Q: An arginine in a target loop meets several acidic side chains of the starting antibody Fv. What are the two molecules?

The target, a META domain-containing protein from Leifsonia poae, or possibly one domain of it: MPQGSVPGQVAFAQVDSVSSMPTNGSTVGPGLLVRGRSFVIEGGCVGPSGGRFRLTTAEVSSAPRTLTEGELACGQAVRDQTSGVSDFSGPVQLAFISTDGIELGWLRVIQEPAG

The starting Fv: VH: QVQLQQSGADLVRPGASVKLSCTASGFDITDHDIHWVKQRPEQGLEWIGRIIVFHGTTKYAPKFQDKATLTADTSSNTAYLQLSSLTSEDTAVYYCGRDDAFDSWGQGTTLTVSS VL: DIVMTQSQKLMSTSVGDRVSITCKASQIISNYLAWYQQKPGQSPKPLIYLASNRFTGVPDRFTGSGSGTDFTLTINNVQSDDLADYFCLQDLSYPYTFGAGTKLELK

Folding the sequences together gives this model.
Amino acid sequence: MPQGSVPGQVAFAQVDSVSSMPTNGSTVGPGLLVRGRSFVIEGGCVGPSGGRFRLTTAEVSSAPRTLTEGELACGQAVRDQTSGVSDFSGPVQLAFISTDGIELGWLRVIQEPAG
Amino acid sequence: QVQLQQSGADLVRPGASVKLSCTASGFDITDHDIHWVKQRPEQGLEWIGRIIVFHGTTKYAPKFQDKATLTADTSSNTAYLQLSSLTSEDTAVYYCGRDDAFDSWGQGTTLTVSS
Amino acid sequence: DIVMTQSQKLMSTSVGDRVSITCKASQIISNYLAWYQQKPGQSPKPLIYLASNRFTGVPDRFTGSGSGTDFTLTINNVQSDDLADYFCLQDLSYPYTFGAGTKLELK
Repeated sequence: MPQGSVPGQVAFAQVDSVSSMPTNGSTVGPGLLVRGRSFVIEGGCVGPSGGRFRLTTAEVSSAPRTLTEGELACGQAVRDQTSGVSDFSGPVQLAFISTDGIELGWLRVIQEPAG
Repeated sequence: QVQLQQSGADLVRPGASVKLSCTASGFDITDHDIHWVKQRPEQGLEWIGRIIVFHGTTKYAPKFQDKATLTADTSSNTAYLQLSSLTSEDTAVYYCGRDDAFDSWGQGTTLTVSS
Repeated sequence: DIVMTQSQKLMSTSVGDRVSITCKASQIISNYLAWYQQKPGQSPKPLIYLASNRFTGVPDRFTGSGSGTDFTLTINNVQSDDLADYFCLQDLSYPYTFGAGTKLELK
């Protein structure tokens, strides 16, 4: 489990299904995605199999739309789960949408610098 | 004004293919996803799939995996649903919708497959 | 596939009444639930997204509630213009699935 945010972080999600107080949470920001620029999704998990995640727009008072989805397999480091070019500029939210195979897991989205 | 304008009613023979269109006005489809839904009185609404237009990537419901093909033409701001190997089971009204939340719906296209 | 069940197929009501339409998911979908209104011969109209947020232009008398598996669309002070079919959609997991709908009619 990482501690604190990293440079370029635009979203973070974590799940803990084995503690006495299970959690499945996400943090928007602190950064923003930029349309036409690459981003990376990275993370990992411990558990019997894995789960699924979704990255959505997180604009205030707007219905979200899906920017990408992927799978997280436990026991392996996850480095880049998407095609890496954003179709959206703004705040985004990362969420675990299937956690049955995850005991402990995390993901974050990192906006790449201009090339 | 956000609007989705669909192609008109179509009558086709079994075994043929058809391509239904959904033209957007008031927004650029490369900033959104386009979803497609089939509606029949006895079976209700069924989600066919969606295209993330910026990337050209698609997801289909399993029962439509070998039936439907989703494409888009960004220069005409138009999304397409192609249905192949038509049978009477394909007779329905087809809707396009914007993003996961379907915050805008086309007016629907009635397709009739006549034996 | 996640099955969305609307146990009430038809509801009779009067103008001014309060009506609650339910939708139950076959597995936990958190708040990934939307509601739509459809009148005969028309396309669906969006009402609620993420279980409880009204789309722009939707009157305050429409409210959504619930999370997990049990969801409710409440219409306060029913108007004659509210007579329609109402159905839910889950957008947590592919394939997205719809409820079969609840028809609201006047007594």

A: That arginine is target R65, contacted by heavy D31, D33 and D99. Numbering is sequential along each chain. The structures are modeled, so every effect on binding is a prediction.

Q: What does D to E at light position 91 do? The aspartate's backbone hydrogen-bonds to target R54.

A: It brings a large predicted gain and becomes the baseline. E91 keeps that bond, and heavy T30 adds a backbone hydrogen bond to target R35. These contacts don't explain the size of the gain.

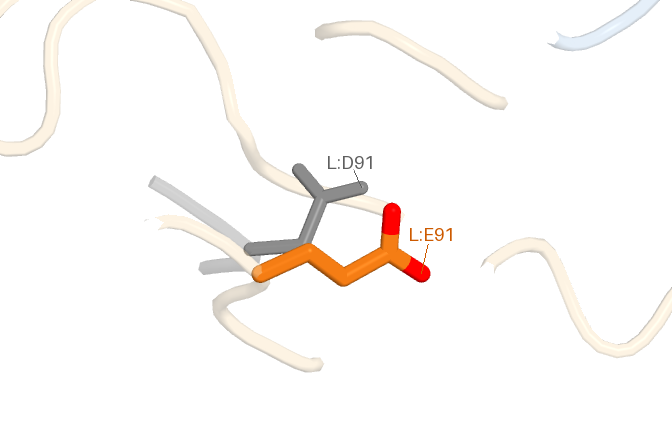
Light D91E, with the old side chain gray and the new one orange; target residues, blue in close-ups, are too distant to appear here. The close-ups each come from a single predicted structure, whose polar contacts are dashed; the text counts only contacts that most of the models share.

Q: Heavy D33 forms a salt bridge with target R65 and lies near target D87. How does D to N at position 33 fare?

A: The variant is more likely to bind, by the model, and is carried forward. N33 hydrogen-bonds to the backbone of target T66. Heavy R50 and light Y94 gain polar contacts with target E69, and light Y49 with the S62 backbone, while the new T30 bond and light Y32's packing on target I97 disappear. Removing repulsion from D87 may outweigh losing the salt bridge.

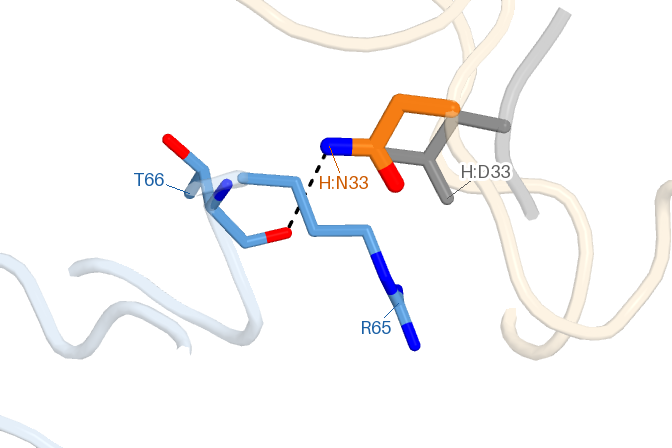
Heavy D33N beside target R65 and T66.

Q: What about F to S at heavy position 54 with D to T at heavy 99? F54 rests against target R35, V85 and D87, and D99 against R65.

A: The predicted loss is large. S54 hydrogen-bonds to D87, and T99 still lies against R65. Losing the ring's broad contact or the charge near R65 could be responsible; the pair doesn't separate them.

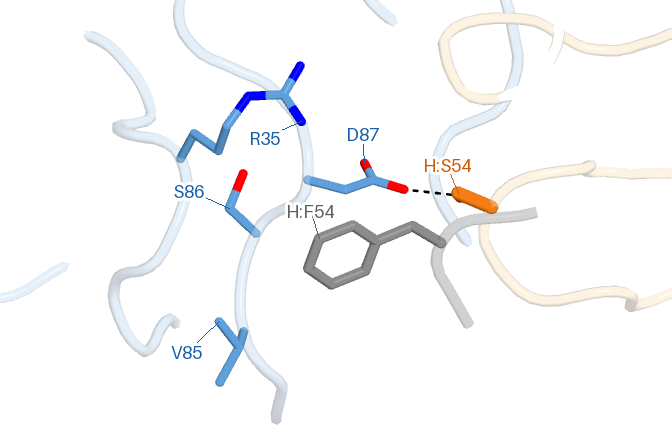
Heavy F54S with target R35, V85, S86 and D87.

Q: Light L92 touches target I97, and its backbone hydrogen-bonds to R54. What follows from L to R at position 92?

A: By the model, binding is much less likely. No reliable pose emerges. Arginine plausibly suits neither the nonpolar I97 nor the positive R54.

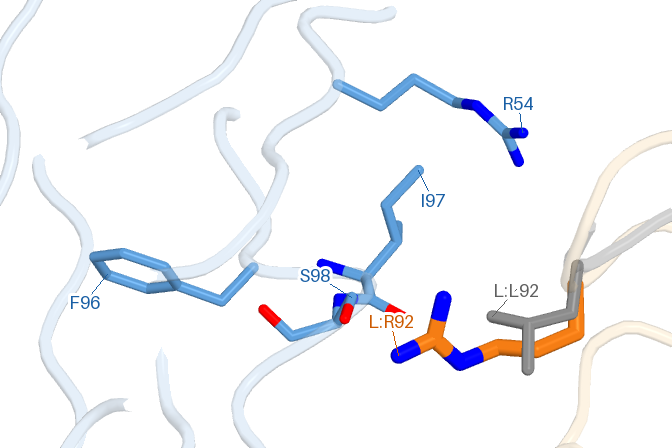
Light L92R, laid onto the baseline pose, near target R54, F96, I97 and S98.

Q: And F to L at heavy position 54, where the ring spans target R35, V85 and D87?

A: This substitution gives a large predicted loss. Leucine retains only D87, while light Y49 loses its bond to target S62 and light F55 its contact with A63. Hydrophobicity alone seems insufficient without a ring's reach and flat face.

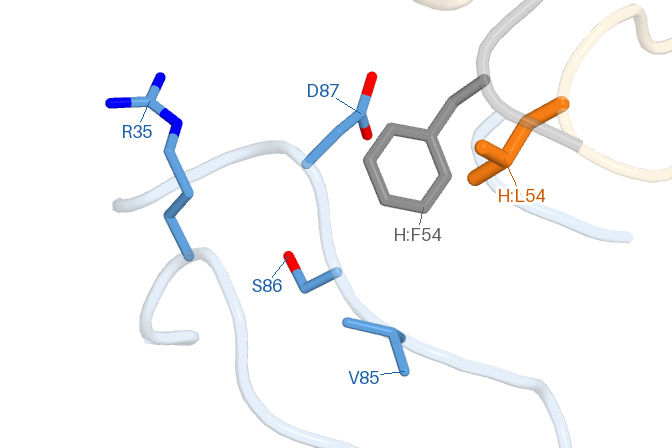
Heavy F54L with target R35, V85, S86 and D87.

Q: How about F to Y at heavy position 54 with A to G at heavy 101? F54 has those same partners, and A101 grazes target A63 and P64.

A: Together they yield a predicted gain, and both enter the baseline. Y54 and G101 keep their predecessors' contacts, while heavy N33 now packs against target R65 and heavy D99 forms a salt bridge with it. A better-held R65 may be the reason, though neither substitution can be credited alone.

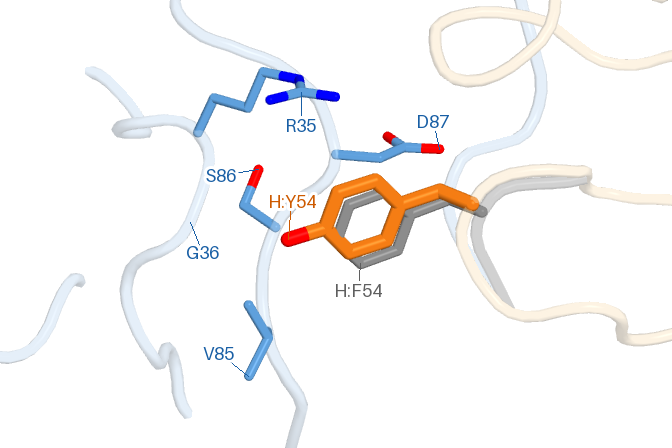
Heavy F54Y with target R35, G36, V85, S86 and D87.

Q: On this baseline, what does L to R at light position 92 do? The leucine still contacts target R54 and I97.

A: It is again a large predicted loss, with no dependable pose. The heavy-chain changes apparently do nothing to ease a positive charge beside R54.

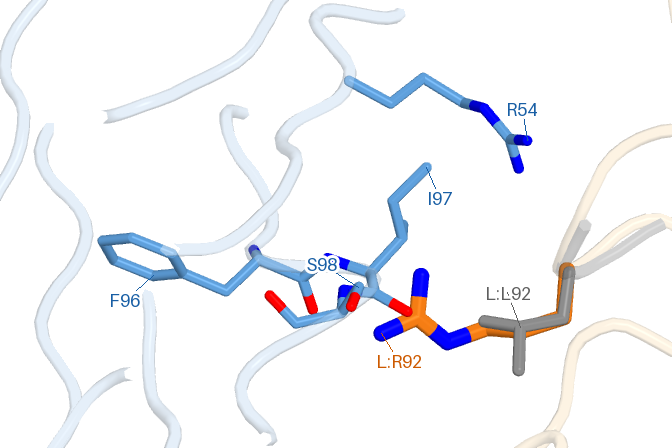
Light L92R, superposed on the updated baseline pose, near target R54, F96, I97 and S98.

Q: Take Y to A at heavy position 54 with D to G at heavy 100. Y54 covers target R35, V85 and D87; D100 packs against R65 and T66 and hydrogen-bonds to T66's side chain and backbone.

A: The model makes this variant far less likely to bind, and its placement is uncertain. Both side chains are cut back, probably removing two anchors, but their shares of the loss are unknown.

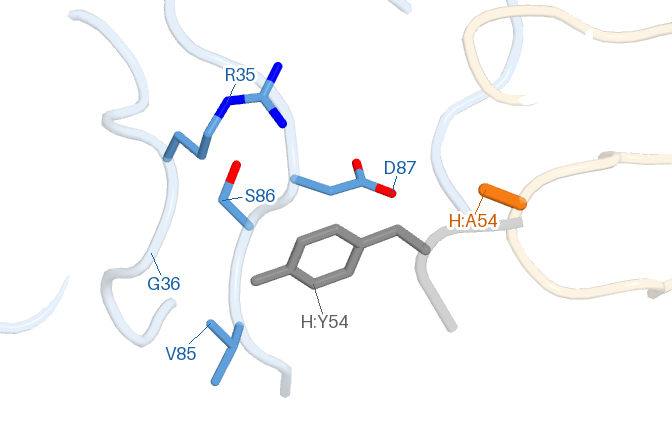
Heavy Y54A with target R35, G36, V85, S86 and D87.

Q: What of E to Y at light position 91 with L to Y at light 92? Both backbones bond to target R54, and L92 touches I97.

A: A large predicted loss results, without a trustworthy pose. Two bulky rings may crowd this spot, or the missing negative charge may matter.

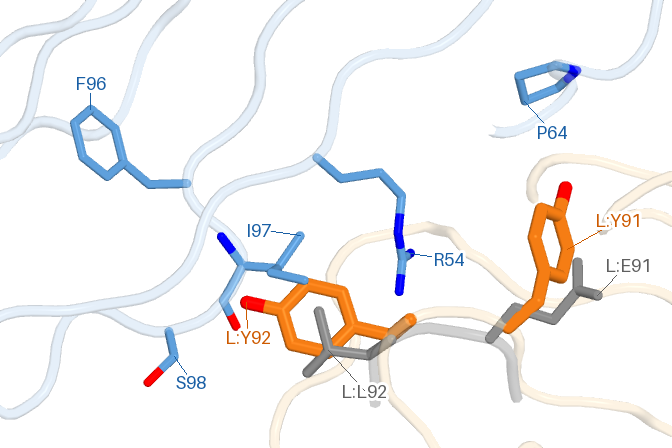
Light E91Y and L92Y, laid onto the baseline pose, near target R54, P64, F96, I97 and S98.

Q: Heavy H32 only brushes target R65. What happens with H to Q at position 32?

A: Binding becomes less likely, by the model. Glutamine brushes R65 too, so the contacts leave this unexplained.

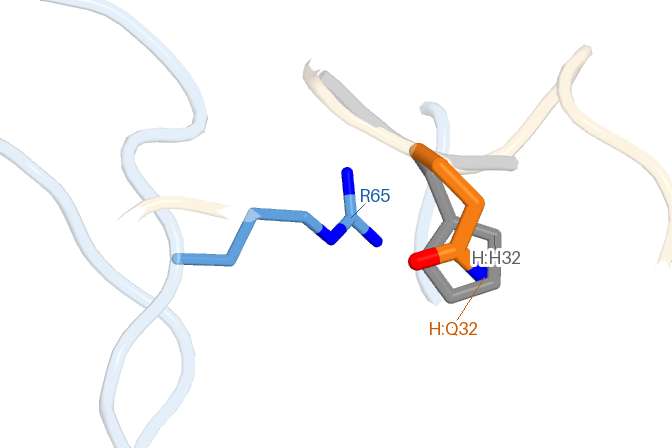
Heavy H32Q near target R65.

Q: And L to F at light position 92, next to target R54 and I97?

A: That is a predicted loss. Phenylalanine preserves both the backbone bond and the packing, so the contacts give no clear cause. Leucine's smaller, branched shape may simply fit better.

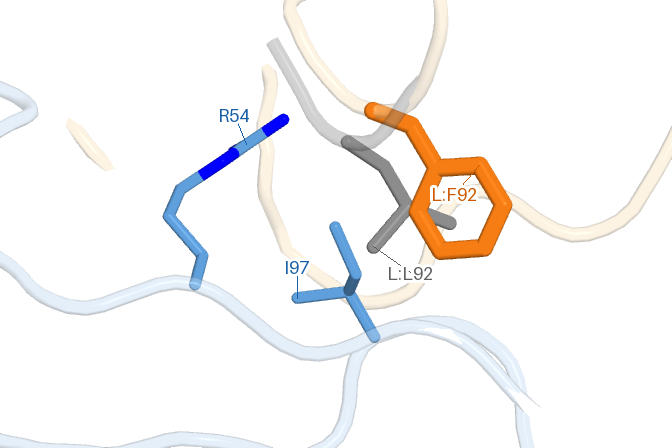
Light L92F with target R54 and I97.

Q: Light L50 lies against target P64. What comes of L to F at position 50?

A: The variant is much less likely to bind, by the model. F50 still meets P64, but heavy N33 loses its packing on target R65, and the salt bridges from heavy D99 to R65 and heavy R50 to E69 vanish. The larger ring may nudge the target loop out of place.

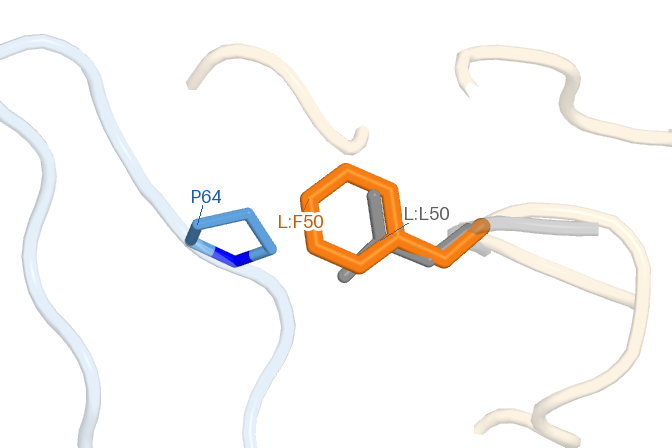
Light L50F against target P64.

Q: What about D to G at heavy position 99, which packs against target R65 and pairs with its charge?

A: The model predicts a large loss. Glycine makes no lasting target contact, and the pose moves. This suggests the aspartate helps hold R65, although added loop flexibility could contribute.

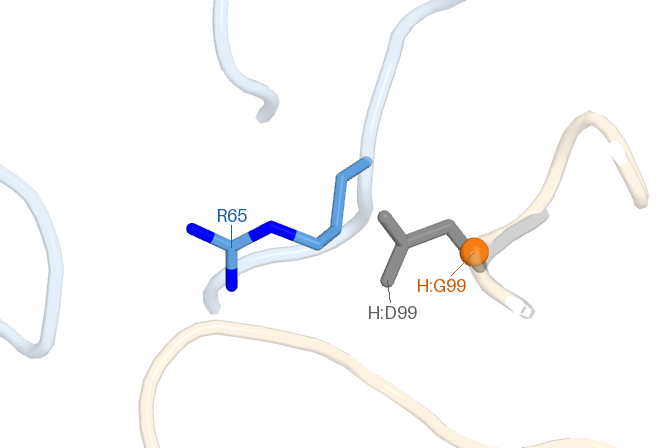
Heavy D99G near target R65.

Q: Light Y96 has glancing contacts with target R54, T66 and E69. How does Y to F at position 96 compare?

A: It comes out as a predicted loss. F96 grazes only R54, and heavy D99's salt bridge to R65 goes. The hydroxyl may help organize this polar area.

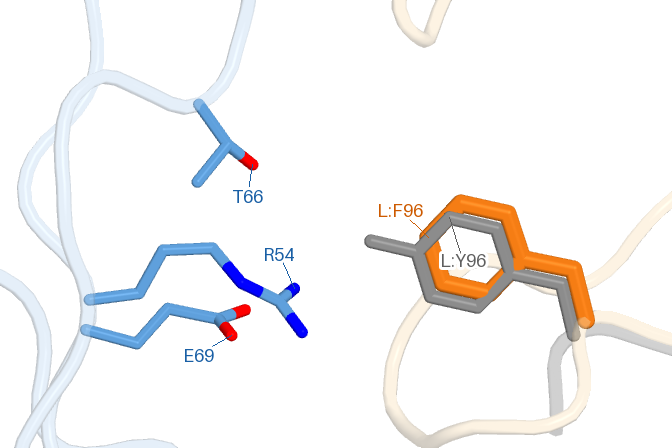
Light Y96F with target R54, T66 and E69.

Q: Heavy R50 forms a salt bridge with target E69. What does R to K at position 50 do?

A: By the model, it is far less likely to bind. Lysine keeps the bridge and hydrogen-bonds to target T66, but sits near the like-charged R54. Heavy Y54 trades target R35 for S86, and the bonds from heavy D99 to R65 and light Y49 to S62 disappear. Where the positive charge sits appears to matter.

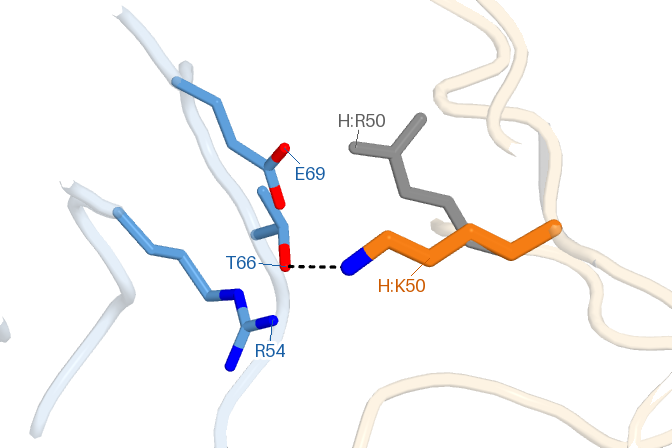
Heavy R50K, with the old binder laid onto the new pose, near target R54, T66 and E69.

Q: Which design is best overall?

A: The one with light E91 and heavy N33, Y54 and G101, a large predicted gain over the start with a confidently modeled interface.

Its sequence: VH: QVQLQQSGADLVRPGASVKLSCTASGFDITDHNIHWVKQRPEQGLEWIGRIIVYHGTTKYAPKFQDKATLTADTSSNTAYLQLSSLTSEDTAVYYCGRDDGFDSWGQGTTLTVSS VL: DIVMTQSQKLMSTSVGDRVSITCKASQIISNYLAWYQQKPGQSPKPLIYLASNRFTGVPDRFTGSGSGTDFTLTINNVQSDDLADYFCLQELSYPYTFGAGTKLELK

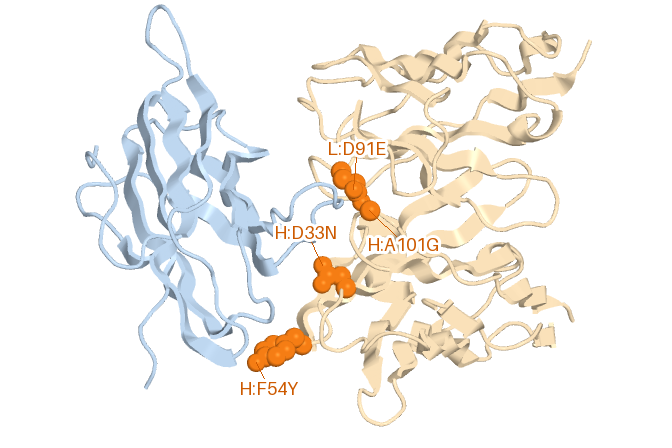
The final complex, target pale blue and binder pale orange, with side chains that differ from the start as orange spheres.

Q: What does this target want from a binder?

A: The predictions favor acidic heavy D31, D99 and D100 around target R35, R65 and T66, with neutral asparagine at heavy 33. They favor an aromatic ring at heavy 54, beside heavy H55 on target V85, and arginine at heavy 50 facing E69.

On the light chain, Y49, L50 and F55 cover target S62 to P64, Y94 bonds to E69, and the backbones of E91 and L92 hold R54. The model prefers glutamate at 91 and leucine at 50 and 92, along with light Y96 and heavy H32 despite their marginal contacts. It disfavors new positive charge near target R54, rings replacing those leucines, and smaller side chains at heavy 54 or 99.